The binder covers a mostly helical surface of the target, a DC-UbP/UBTD2 N-terminal domain-containing protein from the CS clade, where leucines and alanines lie among polar and acidic side chains. All structures and outcomes here are model predictions, not experimental results.

The target sequence is: MGCASSTPVEEGTTGSNPFDALPAKEKPTKQYARPKWKSQEPMTLSQLQKKREEFWDTQPHYGGDRNIWDALKAACEADQETAKLLIESAGIIVAAHDMTVCYDERGAKYELPKYVLSEPVNLAKDQ

The starting minibinder, 65 residues long, is: PSPEEREIRRELRIIVRRELRIGLRMYFIVNELVKKYGSQVYKEMVEDIKKIRRSLLDMQYALSQ

Modelled complex:
């Protein structure tokens, strides 16, 4: 059941014709799955947070709109309801079901590594 | 709707989208105040900003009908 809920391609199905007839005009309450992943080496929460800050500090220098990068960071750090609000109100298009690929309204692409989107399943304890 | 009404609606849609873009900055700034000072008044401002953004999204949807 947990597949395809955030598919980037619009799907046409016969059984959903009234639903499909208004996809662009509906205000869908889309929930974005967060990826499940395992780090190659176990890392602590402190190490993860440092890795995340390095990503967010460096990516805007390589391109994209600063406000969109800031909105994506805020969405990653917010609860699910606030994240949806930020994504929708910023005009961000989530192309992958797990938020790893996003676009802005101008077509610029924003790729998010799994480690900014969720904790790894093998998170180590801080000592 | 008349041609005049359609033109007025188009102008309003442009303004609403501009407000949505500017409002991202406002959210980031107030969030920074919450992070630095933690005051309840700033936390309430974040909630107010979220309501404003939701209202602007509703207007955008209504204007697209």
């Amino acid at each position: 059941m947990g597949c395809a809920s955030s598919t980037p391609v619009e799907e046409g199905t016969t059984g959903s014709n009234p639903f499909d007839a208004l996809p662009a005009k509906e205000k869908p309450t889309k929930q974005y799955a967060r990826p499940k992943w395992k780090s190659q080496e176990p890392m602590t929460l402190s190490q993860l947070q440092k890795k995340r800050e390095e990503f967010w500090d460096t990516q805007p220098h390589y391109g994209g709109d600063r406000n969109i990068w800031d909105a994506l960071k805020a969405a990653c750090e917010a609860d699910q309801e606030t994240a949806k609000l930020l994504i929708e109100s910023a005009g961000i298009i989530v192309a992958a079901h797990d938020m790893t690929v996003c676009y802005d309204e101008r077509g610029a692409k924003y790729e998010l590594p799994k480690y900014v989107l969720s904790e790894p399943v093998n998170l180590a304890k801080d000592q | 709707p008349s041609p005049e009404e359609r033109e007025i609606r188009r102008e309003l849609r442009i303004i609403v989208r501009r407000e949505l873009r500017i409002g991202l900055r406002m959210y980031f700034i107030v969030n920074e105040l919450v992070k630095k000072y933690g005051s309840q008044v700033y936390k309430e401002m974040v909630e107010d900003i979220k309501k404003i953004r939701r209202s602007l999204l509703d207007m955008q949807y209504a204007l697209s009908q």

From its first helix, the binder sets Leu20, Leu24, Tyr27 and Phe28 against this surface, while Arg17 and Arg21 form salt bridges with the target's Glu105. Its second helix contributes Lys50, Arg53, Arg54, Leu57 and Tyr61. Every replacement is in the binder, and each variant is built from and compared with the incumbent, the best design so far.

What is the expected effect of Y27F+D58N on binding? It is expected to diminish binding. In the first helix, Tyr27 rests against the target's Leu86, while Asp58 in the second has no lasting target contact. The variant cannot be placed reliably on the target. Losing either the hydroxyl or the negative charge could be responsible, and the starting design stays.

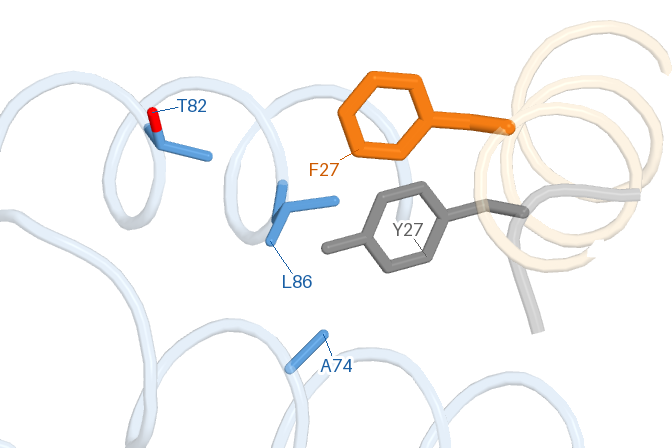
Y27F is shown with the old side chain in gray, the new in orange, and target residues Ala74, Thr82 and Leu86 in blue. Each close-up shows one of several predicted models, with close polar atoms joined by dashes; only those that persist from model to model count as bonds in the text.

How would binding shift if the binder took on K50H+Y61H? It is predicted to weaken. On the second helix, Lys50 hydrogen-bonds to the target's Thr82 and lies against its Leu85, while Tyr61 meets the target's Lys25 and Lys27. No dependable arrangement emerges for the variant. Histidine may lack the reach of lysine or the surface of tyrosine, but the two effects cannot be separated.

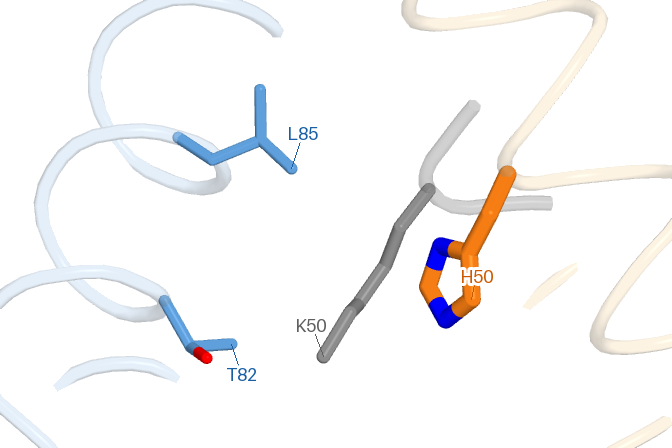
K50H is shown beside target residues Thr82 and Leu85.

Is L24I a help, a hindrance, or neither? A hindrance, by prediction. Leu24, on the first helix, touches the target's Ala90, and with isoleucine the binder's placement becomes uncertain. Both side chains are hydrophobic and equal in size, so shape probably matters: isoleucine branches closer to the backbone and may fit less well here.

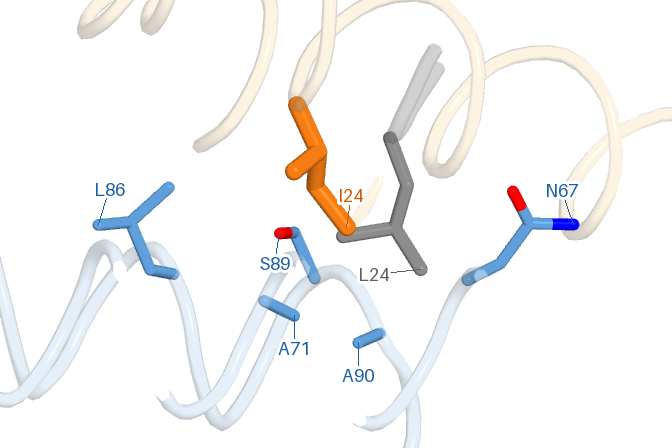
L24I is shown among target residues Asn67, Ala71, Leu86, Ser89 and Ala90.

Does Y61W hurt binding to the target? No, it is predicted to help, and this variant becomes the incumbent. Near the end of the second helix, Tyr61 contacts the target's Lys25 and Lys27; tryptophan keeps both and adds Glu26 and Pro28. Its larger ring plausibly covers more of this stretch. Elsewhere, the binder's Tyr27 gains contact with target Thr82, and its Phe28 with target Ala74.

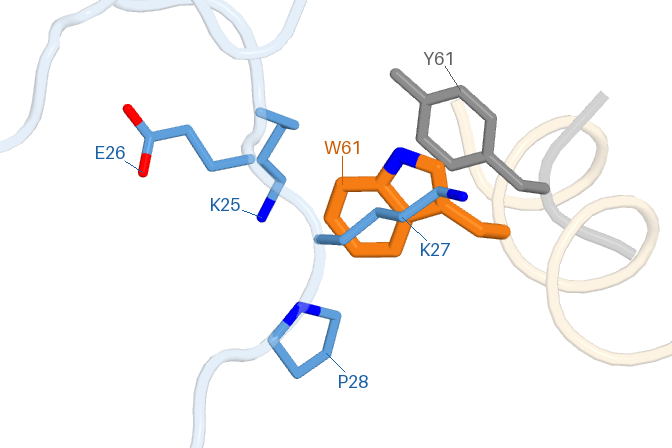
Y61W is shown against target residues Lys25, Glu26, Lys27 and Pro28.

Would R25H+F28K strengthen the binder's grip? No, the modelled grip is far weaker. Within the first helix, Arg25 has no steady partner on the target, whereas Phe28 lies over the target's Asp70, Ala71 and Ala74. The variant has no trustworthy bound position. Putting a charge over two alanines is a plausible cause, although the histidine may contribute too.

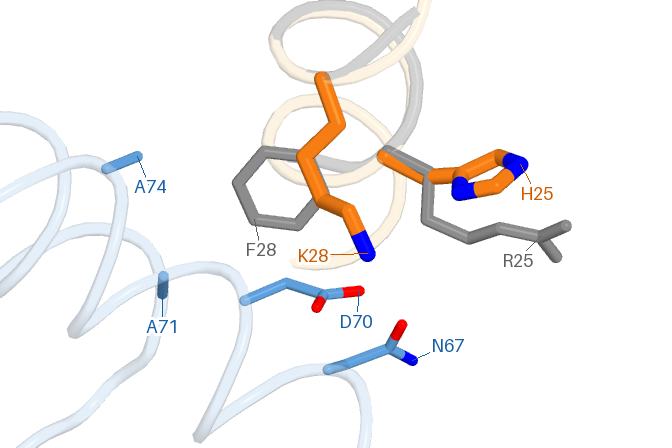
R25H+F28K is laid onto the earlier design's pose, near target residues Asn67, Asp70, Ala71 and Ala74.

What should L20S do to binding? It is expected to diminish binding greatly. Leu20, on the first helix, leans on the target's Ser89, and the variant's contacts cannot be established. Serine removes most of the nonpolar side chain and favors a helix less, so both the interface and the binder's fold may suffer.

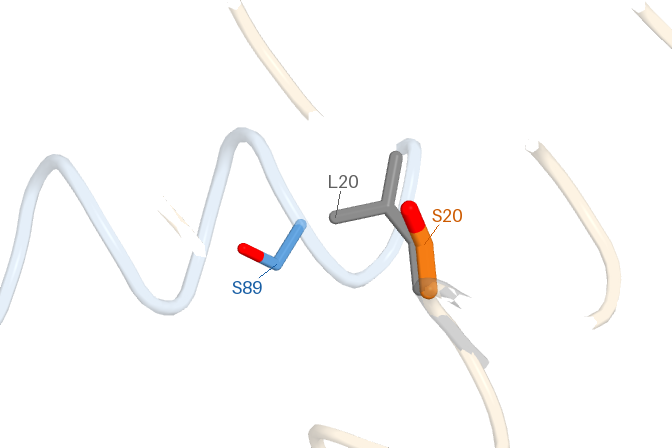
L20S is shown beside target residue Ser89.

Which way would binding move with R17N? It would likely weaken sharply, according to the prediction. Arg17, on the first helix, lies against the target's Glu105, forms a salt bridge with it, and hydrogen-bonds to the backbone of target Ser89. The variant finds no convincing placement. Short, neutral asparagine cannot make the salt bridge and probably cannot span these partners.

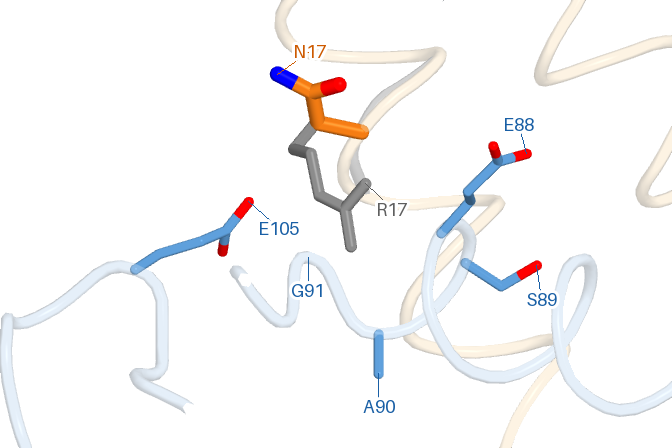
R17N is laid onto the earlier design's pose, near target residues including Ser89 and Glu105.

What is the verdict on R54H: help, hindrance, or neither? Neither, really, in the model, so the incumbent stays. On the second helix, Arg54 pairs with the target's Glu81 and touches its Leu85. Histidine retains only the leucine contact, and the binder's Tyr27 loses touch with target Thr82. This salt bridge therefore appears dispensable.

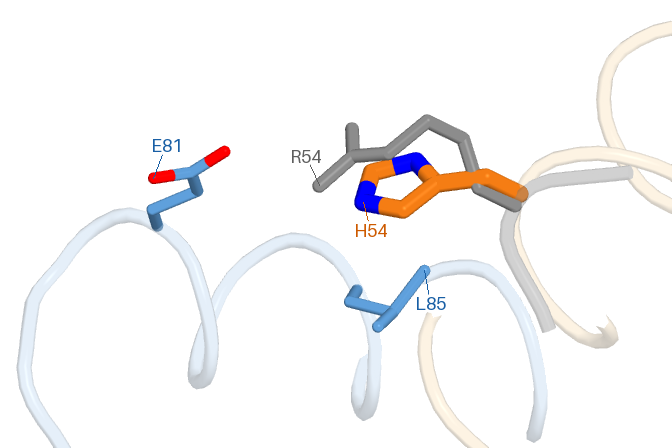
R54H is shown with target residues Glu81 and Leu85.

Would binding suffer with F28W? Yes, predicted binding suffers badly. Phe28 of the first helix covers the target's Asp70, Ala71 and Ala74, but tryptophan leaves the complex without a reliable arrangement. Small alanines let a partner helix approach closely, and the double ring may be too bulky for that space.

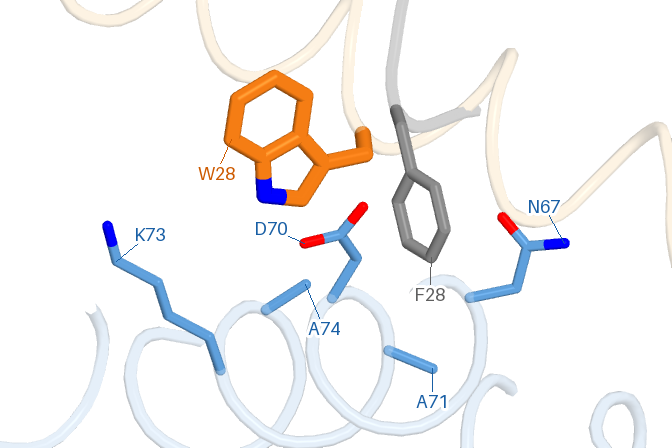
F28W is shown among target residues Asn67, Asp70, Ala71, Lys73 and Ala74.

Would F28M tighten the binder's hold? No, the computed hold weakens. Whether methionine keeps phenylalanine's contacts with the target's Asp70, Ala71 and Ala74 is unclear, because the variant's position is uncertain. Hydrophobicity alone seems insufficient here, perhaps because a flexible chain offers a less definite shape than a ring.

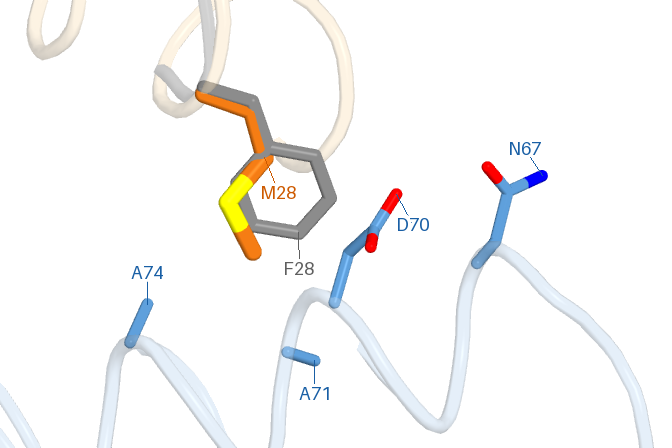
F28M is laid onto the earlier design's pose, near target residues Asn67, Asp70, Ala71 and Ala74.

What effect is expected from W61V? Binding is expected to fall steeply. Trp61, on the second helix, spans the target's Lys25 through Pro28, and no secure placement is found with valine. This small, branched side chain probably cannot cover that stretch, which agrees with tryptophan's advantage over tyrosine.

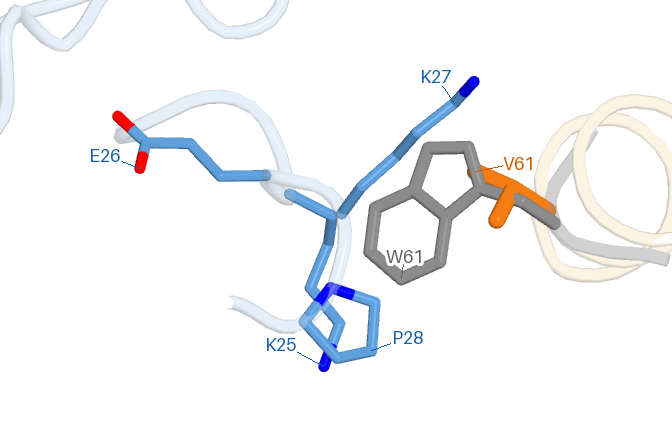
W61V is laid onto the earlier design's pose, near target residues Lys25 through Pro28.

How would binding respond to R53S? It is predicted to strengthen greatly, making this the incumbent. In the preceding design, Arg53 of the second helix only grazes the target's Leu85 and Ser89. Serine settles against that leucine, and the binder's Leu24 gains contact with target Leu86. Removing a long, charged side chain that contributes little may let the helices seat better.

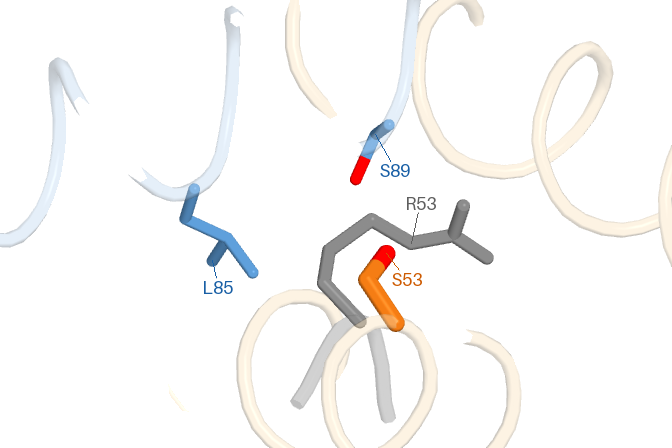
R53S is shown beside target residues Leu85 and Ser89.

Does S53L+Q60R count as a help, a hindrance, or neither? A predicted help, and both second-helix replacements carry forward. Leucine keeps serine's contact with the target's Leu85, offering it a nonpolar partner. Gln60 has no consistent target contact, whereas arginine hydrogen-bonds to the backbone of target Glu88. Meanwhile, the binder's Arg17 loses its bond to the backbone of target Ser89. Either replacement, or both, could account for the gain.

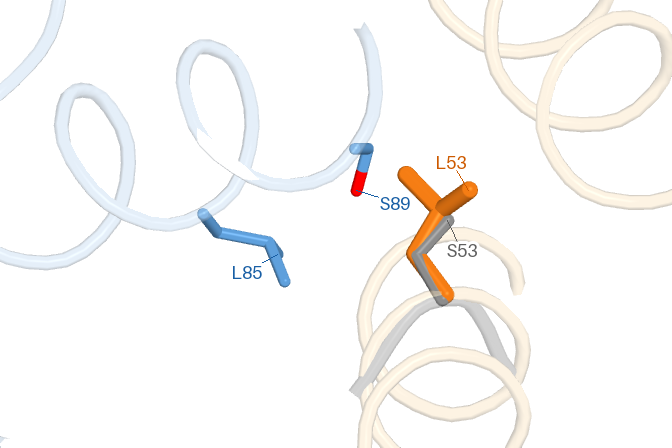
S53L is shown near target residues Leu85 and Ser89, with the old binder laid onto the new pose.

Does L57S+Q65M harm binding? No, it is essentially neutral in the prediction, and is not kept. Leu57, on the second helix, touches the target's Glu88 and Ser89; serine keeps the former contact and hydrogen-bonds to the latter residue. At the binder's tip, methionine reaches target Leu22 where Gln65 has no stable partner, and the binder's Arg60 adds a bond to the backbone of target Ser89. These extra contacts bring no evident benefit, possibly because they only offset the lost leucine.

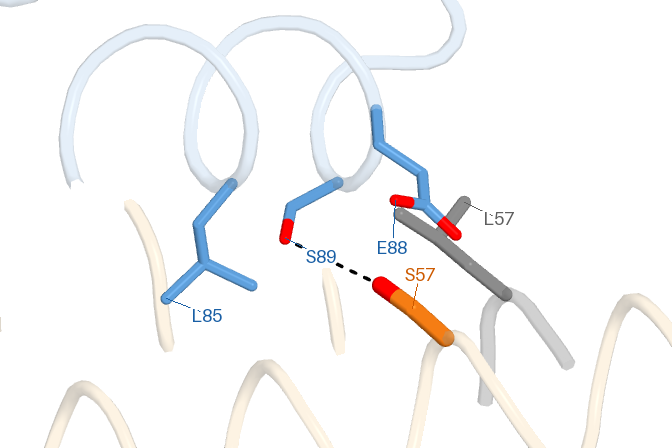
L57S is shown with target residues Leu85, Glu88 and Ser89.

Would R21F+E44N strengthen the grip on the target? Yes, predicted binding strengthens, and the variant becomes the incumbent. By this stage, Arg21 of the first helix merely brushes the target's Asn67. Phenylalanine nestles against target Asn67, Ile68 and Ala90, a partly nonpolar patch suited to a ring. Position 44, on the binder's second helix, has no steady target contact before or after. The ring is thus the likelier cause, though it is not tested alone.

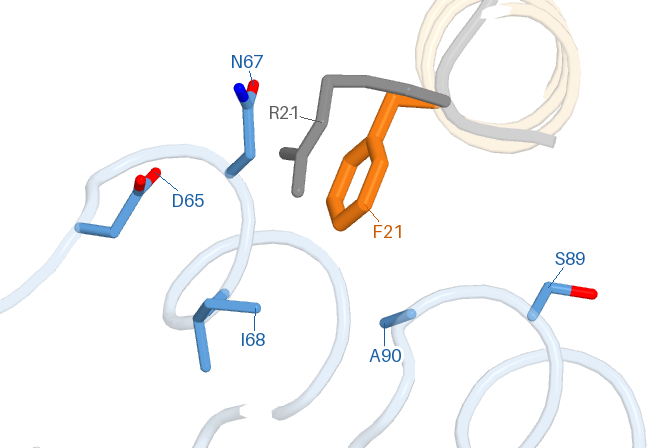
R21F is shown among target residues Asp65, Asn67, Ile68, Ser89 and Ala90.

What is F28I expected to do to binding? It is expected to have little effect, so the incumbent stays. Phe28 of the first helix touches the target's Asp70, Ala71 and Ala74, while isoleucine keeps only Asp70. The contacts do not explain why this is tolerated when methionine is not; a compact, less flexible hydrophobic side chain may suffice.

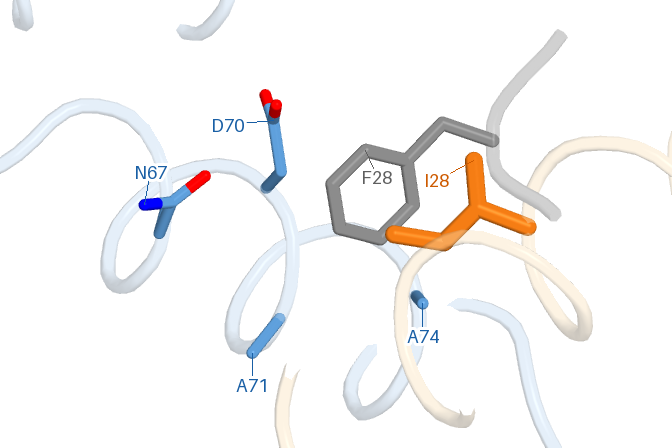
F28I is shown with target residues Asn67, Asp70, Ala71 and Ala74.

The best design overall carries R21F+E44N+R53L+Q60R+Y61W. It is predicted to bind far better than the start, and its interface is modelled with confidence.

Its sequence is: PSPEEREIRRELRIIVRRELFIGLRMYFIVNELVKKYGSQVYKNMVEDIKKILRSLLDMRWALSQ

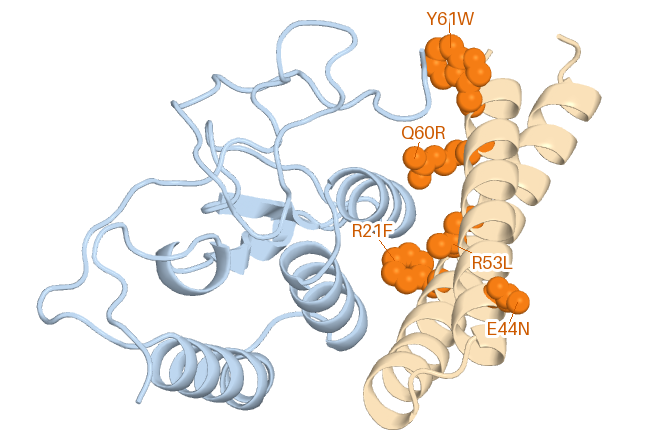
The whole final complex is shown with the target in pale blue, the binder in pale orange, and side chains that differ from the start as orange spheres.

For this target, the predictions favor a hydrophobic face on the binder's first helix. Leu20 meets target Ser89, and Leu24 meets target Leu86, Ser89 and Ala90. Phe21 covers the patch around target Ile68, Tyr27 lies on target Thr82 and Leu86, and Phe28 sits over target Asp70, Ala71 and Ala74, with isoleucine a comparable alternative there. Beside this face, they favor keeping the binder's Arg17 paired with target Glu105.

On the second helix, they favor serine or leucine over arginine at position 53, facing target Leu85. The best design also has Lys50 bonded to target Thr82 and Arg60 to the backbone of target Glu88, though neither is tested alone, while binder position 54 tolerates histidine. Tryptophan is preferred at binder position 61, with the caution that its earlier contacts do not appear in the final interface.

The predictions argue against shortening the binder's Arg17, Leu20 or Trp61, exchanging its Leu24 for isoleucine, or putting tryptophan, methionine or probably lysine at its position 28.